CheW is a coupling protein of bacterial chemotaxis, and the target here is a version from Bacillota. Its site consists mostly of β-strands, flanked by loops and a short helical stretch. All structures and binding effects described here come from computation, and none is an experimental observation.

Target sequence: MSIKQLQLVIFGINAELYAIDTQGVKEISRMEDITPIPRTKPYIEGILNLRGQIIPVVCLRKRLGLPERVDDKETRIIIIDFDELRVGLIVDFVSEVITLIDSTLIPAPEVATAAYVAGLCHYNNNLVIVINIEALFAEQHEIVAEIGVGIYAKQ

Starting sequence of the 93-residue minibinder: DFIARESLERVLEGIREAARRFGVSFDALLRFVRENRRNKEDGELRITYDELYDLSKRYIRRVAREGGVSRLDAENLIGPVRAIQLREMLRVN

Structure prediction before any mutation:
Amino acid sequence: MSIKQLQLVIFGINAELYAIDTQGVKEISRMEDITPIPRTKPYIEGILNLRGQIIPVVCLRKRLGLPERVDDKETRIIIIDFDELRVGLIVDFVSEVITLIDSTLIPAPEVATAAYVAGLCHYNNNLVIVINIEALFAEQHEIVAEIGVGIYAKQ
Amino acid sequence: DFIARESLERVLEGIREAARRFGVSFDALLRFVRENRRNKEDGELRITYDELYDLSKRYIRRVAREGGVSRLDAENLIGPVRAIQLREMLRVN
């Protein structure tokens, strides 16, 4: 096997399909009680206590500047590792985990101004926007700073 | 947060098939997991998703270092291990 493969979690936000590499994903859970943190960015919903571990939670819909919606039974939290922090991402729904050949990703030509877009792919006749999760949070280093001030270290 | 028995059976079967496709011995991988897990109480395998993934990854990378598979094939097997776990989490949630 000499061709690089990717495993992607497909999820939805505002009628669009997105994906992230499973390598950084620790689990996918249902919505849980989130404790708000005062004086954080609007897309930082707060923290959740996952089996004794304090995890900051980001509403990806708000982070991407999309219209708000009320959470429902399809809403999920994707738990990821980011640097030395574990972060929860609220998404509208999670569709599937797929495998694709890395070289089949379509480069994002004019939209390269959104540094977190790793590429595009097709899934079941739908266009999927593949996100580089590390790049997404590197542009928003304030999440680390805000969390560090309000909640110090999962260590 | 031990994996539920039925979920563990499905995940292990998925890992077995993935290991077969890449020429990695599933029996050897499982032996490594059993020998190196933190909870060594008798009986059925009791393990978390994180530990199963970490030990599987460690074993697969060791096989690559020892020349049993290429580094690319090792990484192409490690991805499916996590994906299998996430599919199971998605199925039960």

The binder lays its fourth helix across the site, from Leu72, beside the target's N-terminus, to Leu90, against the target's Val94 and Glu96. Every edit is made in the binder, and each mutant is compared with the incumbent, the best design so far.

## Mutant 1

With Pro80Asn/Arg87Met/Met89Ile, predicted binding is weaker. Asn80 trades proline's contact with the target's Gln7 for a hydrogen bond to its Gln5. Met87 still rests on the target's Val97 but cannot reproduce arginine's hydrogen bond to that backbone. Ile89 gives up methionine's contact with the target's Glu27 and only grazes its neighbours. These losses may outweigh the new bond.

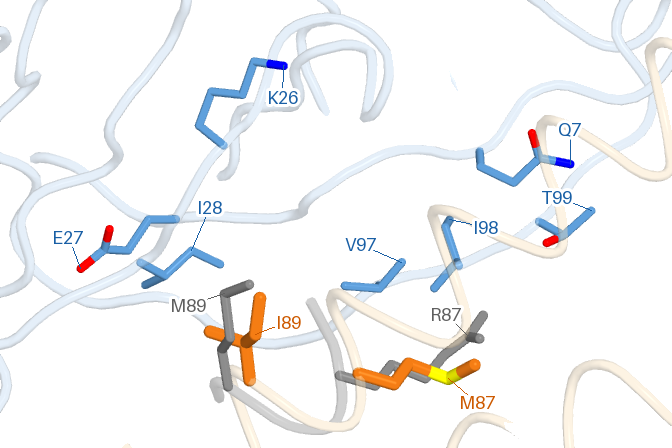
Arg87Met and Met89Ile near the target's Glu27 and Val97, with old side chains gray, new ones orange and target residues blue. In every panel, a dashed line is a polar contact in that particular model; the text counts only contacts that most of the models share.

## Mutant 2

Ala83Leu is predicted to be strongly deleterious. Alanine sits against the target's Gln7, whereas the leucine mutant cannot be placed reliably on the target. There is probably too little room here for a branched side chain.

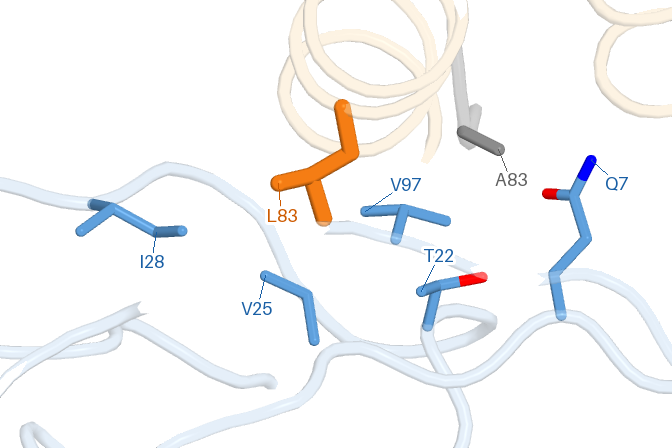
Ala83Leu with the target's Gln7, Thr22 and Val97.

## Mutant 3

Asp1Met/Arg82Met/Leu86Tyr underperforms badly in silico, with no dependable binding mode. In the incumbent, Asp1 touches the target's Arg51, Arg82 hydrogen-bonds to the backbone of its Val25, and Leu86 lies against its Thr22 and Val25. Methionine cannot donate that bond, and tyrosine may crowd the leucine's place.

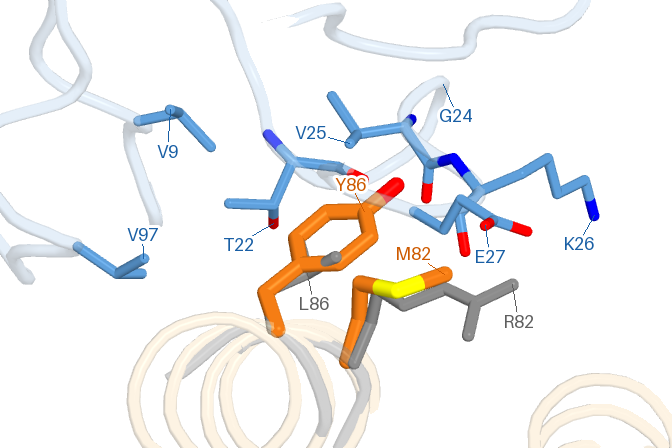
Leu86Tyr and Arg82Met, overlaid on the incumbent's pose, near the target's Thr22, Val25 and Lys26.

## Mutant 4

Predicted binding is much weaker for Asp50Glu/Asn76Gln/Gly79Ser, and its placement is uncertain. Asp50 and Gly79 only brush the target, but Asn76 hydrogen-bonds to the backbone of the target's Ile3 and Gln5. Glutamine carries the same amide one carbon farther out and may overshoot, although the other edits could contribute.

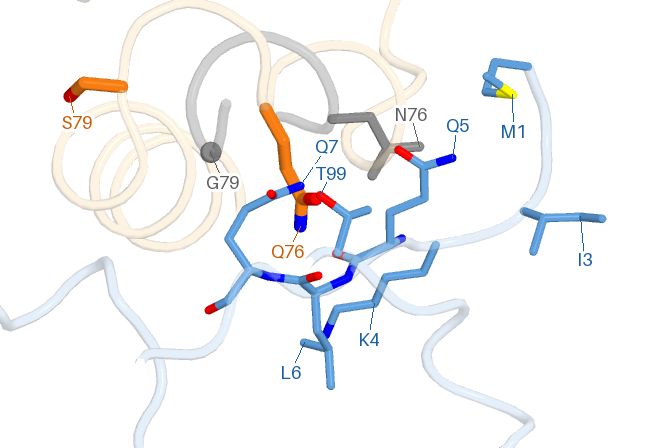
Asn76Gln and Gly79Ser, overlaid on the incumbent's pose, beside the target's Ile3, Gln5 and Gln7.

## Mutant 5

Phe22Ile/Pro80Met/Leu86Tyr falls far behind in silico and yields no trustworthy complex. The binder's Phe22 scarcely reaches the target's Gln5, while Pro80 and Leu86 sit directly on the site. Enlarging those two may hold the helix away, but tyrosine is again tested only alongside other edits.

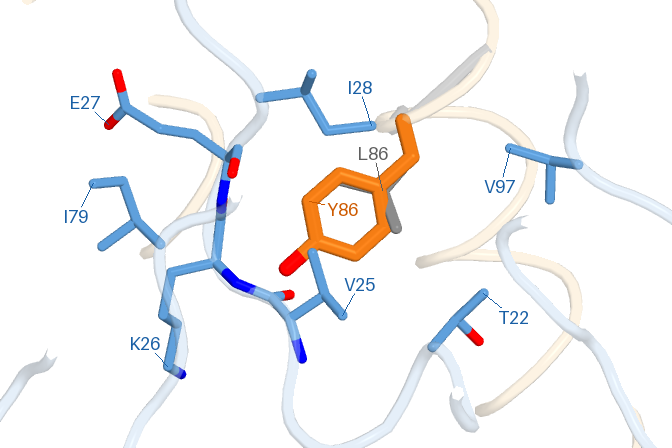
Leu86Tyr, overlaid on the incumbent's pose, among the target's Thr22, Val25 and Ile28.

## Mutant 6

Arg82Met alone is predicted to be highly deleterious, leaving the binding mode unresolved. Arginine lies along the target's Thr22 and bonds to its Val25 backbone, despite the nearby positive charge of its Lys26. Methionine removes both the repulsion and the hydrogen-bond donor, so the polar head seems worth its electrostatic cost. This edit could by itself account for mutant 3.

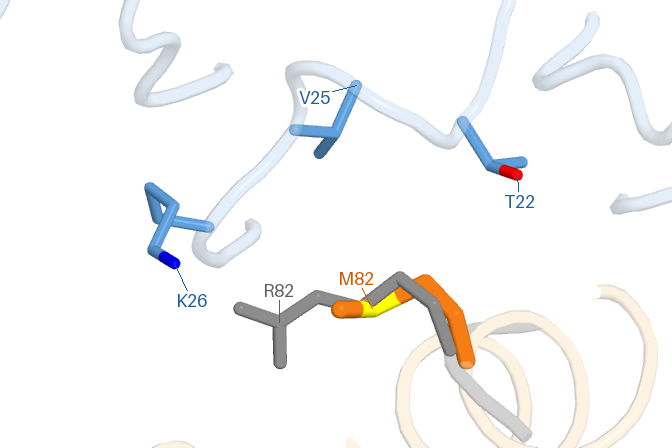
Arg82Met beside the target's Thr22, Val25 and Lys26.

## Mutant 7

For Asp50Tyr/Asn76Leu/Leu90Gln, predicted binding is far weaker, and no reliable arrangement emerges. Leucine cannot make the backbone bonds of Asn76, glutamine puts a polar group where Leu90 meets the target's Val94 and Glu96, and tyrosine adds bulk near its Lys26 and Arg86. Their effects cannot be separated here.

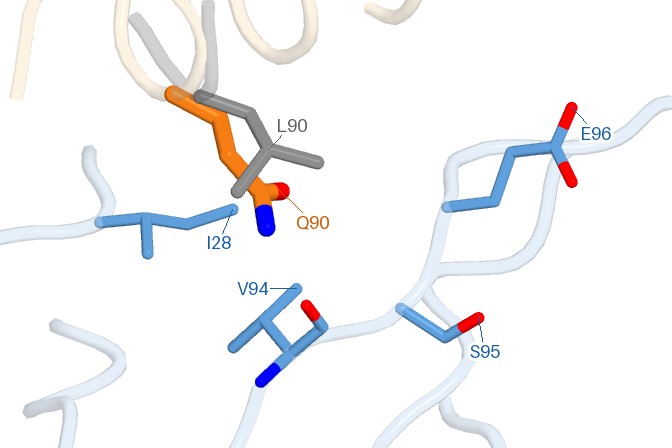
Leu90Gln, overlaid on the incumbent's pose, near the target's Val94 and Glu96.

## Mutant 8

Ala4Ser/Arg21Glu/Phe22His outperforms the starting design in silico and becomes the incumbent. Binder positions 4 and 21 make no lasting contact with the target before or after, and His22 skims the target's Gln5 as phenylalanine did. The contacts do not explain the gain.

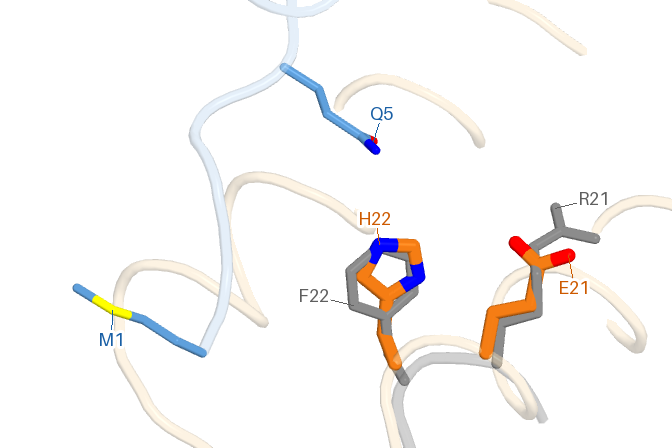
Phe22His and Arg21Glu with the target's Met1 and Gln5.

## Mutant 9

Leu72Tyr/Asp73Arg/Asn93Gln is predicted to be markedly deleterious. Leu72 had nestled against the target's Ser2, Ile3 and Lys4, and Asp73 had hydrogen-bonded to that serine; neither replacement holds a contact. Asn76 also loses its bond to the target's Ile3, suggesting that this end of the helix loosens. Gln93 keeps bonds to the target's Ile28 and Arg76 but not to its Arg30. New contacts from the binder's Arg82 and Leu90 do not compensate.

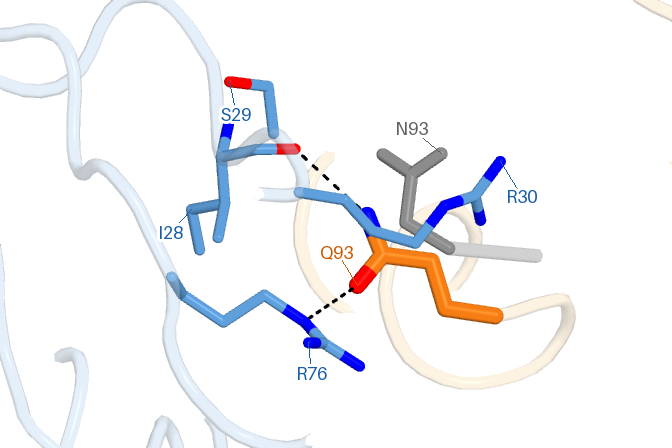
Asn93Gln with the target's Ile28, Arg30 and Arg76.

## Mutant 10

With Pro80Ser, predicted binding is stronger, and the edit joins those of mutant 8 in the incumbent. Proline merely rested on the target's Gln7, whereas serine hydrogen-bonds to it. The binder's Arg87 also gains a bond to the target's Thr99. A small hydroxyl appears well matched to the glutamine, and removing proline may let the helix settle. The larger asparagine of mutant 1 bonded to the target's Gln5 instead.

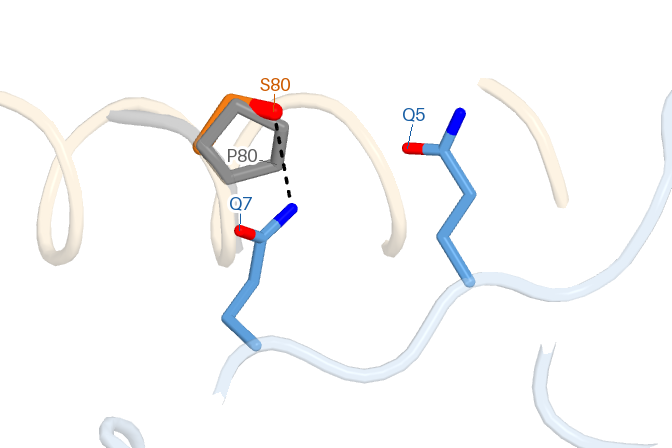
Pro80Ser beside the target's Gln5 and Gln7.

## Mutant 11

Asp50Leu/Asn76Ser/Asn93Asp underperforms by a wide margin in silico. In the incumbent, Asp50 forms a salt bridge with the target's Arg86, which leucine exchanges for contact with its Lys26. Ser76, apparently too short, loses asparagine's backbone bonds. Asp93 forms salt bridges with the target's Arg30 and Arg76 but gives up the bond to its Ile28 backbone. Neither these bridges nor new bonds to the target's Gln23 offset the losses.

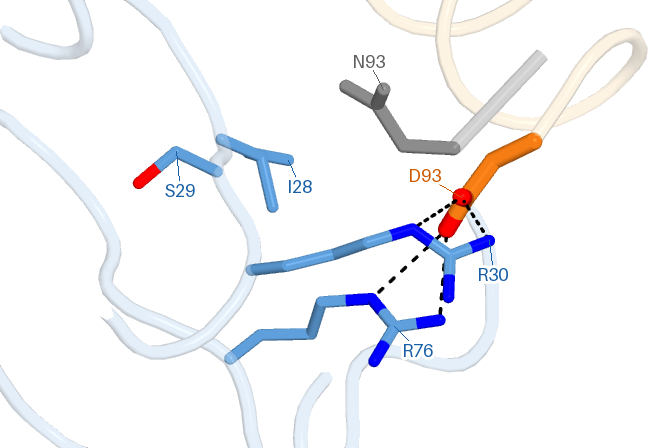
Asn93Asp with the target's Ile28, Arg30 and Arg76.

## Mutant 12

Predicted binding becomes much weaker with Asn76Val/Arg82Lys/Arg87Leu, and the complex is poorly defined. All three original side chains bond to the target's backbone, at Ile3 and Gln5, at Val25, and at Val97, respectively. Valine and leucine cannot do so, and lysine keeps arginine's charge without its reach or flat array of donors.

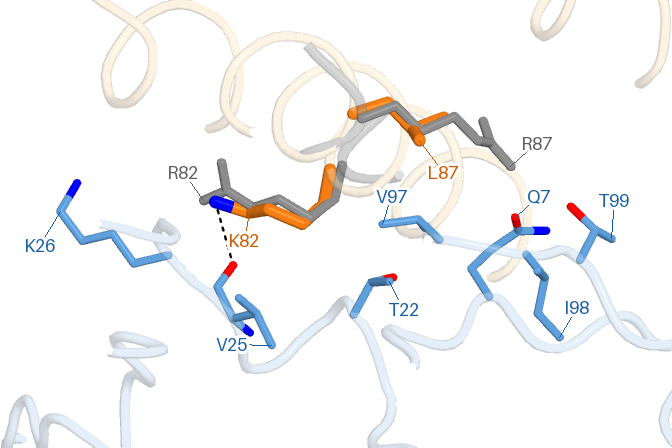
Arg82Lys and Arg87Leu near the target's Val25, Val97 and Thr99.

## Mutant 13

Met89Glu/Leu90Gln/Asn93Asp is predicted to be severely deleterious. Glu89 withdraws from the target's Glu27, perhaps repelled by it, and the binder's Leu86 loses contact there too. Gln90 keeps the target's Val94 but loses its Glu96. Asp93 again gains salt bridges while forfeiting the bond to the target's Ile28, plausibly because a carboxylate lacks asparagine's donor group.

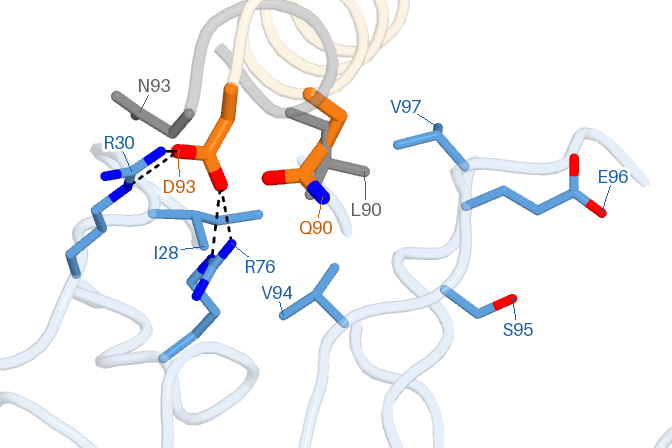
Asn93Asp and Leu90Gln near the target's Ile28, Arg30, Arg76 and Val94.

## Mutant 14

Asn76Leu on its own greatly underperforms in silico. Leucine still touches the target's Gln5, but the backbone bonds to its Ile3 and Gln5 disappear. The binder's Leu72 and Ala83 also lose contacts, though Leu86 gains one with the target's Val97. Since the two side chains are similar in size, the amide probably anchors this stretch of helix, consistent with the mutants carrying glutamine, serine or valine here.

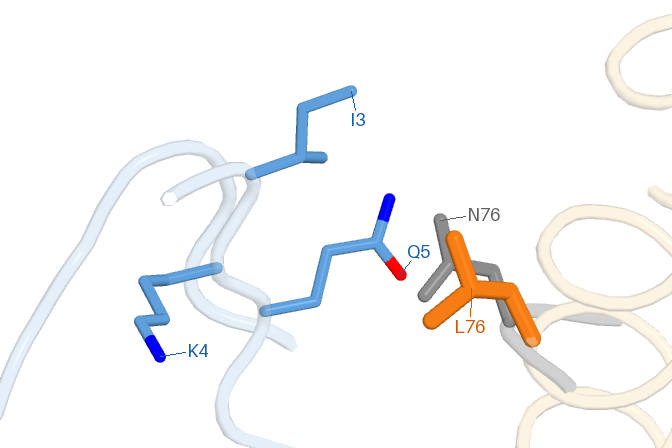
Asn76Leu against the target's Ile3, Lys4 and Gln5.

## Mutant 15

With Asp50Tyr/Arg82Trp/Ala83Asn, predicted binding is far weaker, and no credible placement is found. The edits remove the salt-bridge partner of the target's Arg86, replace the arginine bonded to its Val25, and enlarge the alanine facing its Gln7. The last two revisit positions already shown to be sensitive.

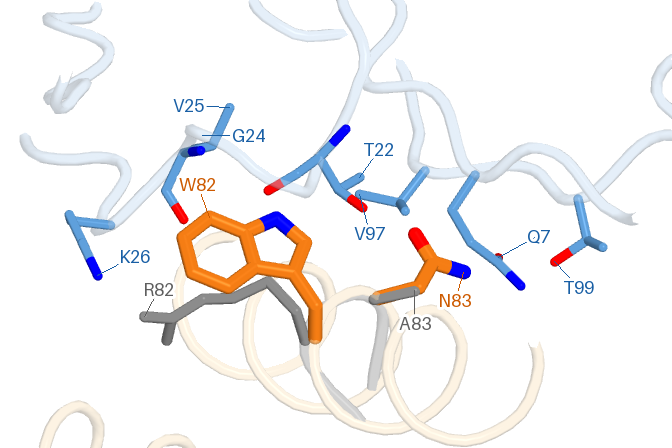
Arg82Trp and Ala83Asn, overlaid on the incumbent's pose, near the target's Gln7, Thr22 and Val25.

## What the target asks of a binder

The best design is mutant 10, carrying Ala4Ser/Arg21Glu/Phe22His/Pro80Ser. Its interface is modelled with confidence, and its predicted binding is much stronger than that of the starting design.

Final sequence: DFISRESLERVLEGIREAAREHGVSFDALLRFVRENRRNKEDGELRITYDELYDLSKRYIRRVAREGGVSRLDAENLIGSVRAIQLREMLRVN

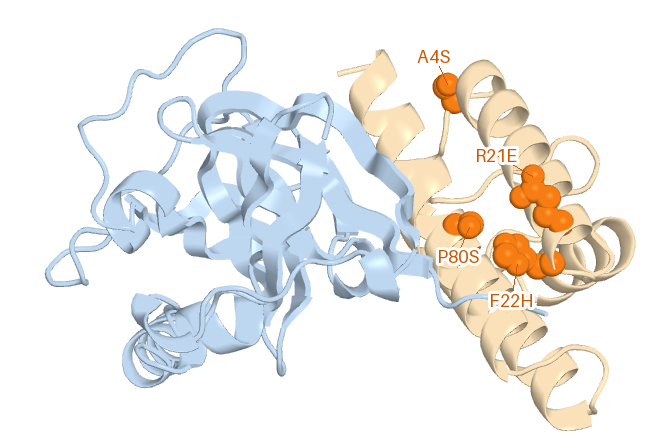
The final complex, with the target pale blue, the binder pale orange and the side chains that differ from the start as orange spheres.

The predictions favor a helix whose polar side chains reach the target's exposed backbone. The clearest cases are binder Asn76, for the target's Ile3 and Gln5, and binder Arg82, for its Val25. Opposite the target's Gln7, they favor small residues: serine at binder position 80 and alanine at 83.

Evidence from combined edits, which is less decisive, supports keeping the binder's Arg87 and Asn93 as further backbone partners, and its Leu72, Leu86, Met89 and Leu90 for nonpolar contact. It also supports binder Asp50 and Asp73, opposite the target's Arg86 and Ser2.

The predictions disfavor added bulk beneath the helix, polar replacements for its nonpolar contacts, and giving up a backbone hydrogen bond for hydrophobic surface or seemingly better charge pairing.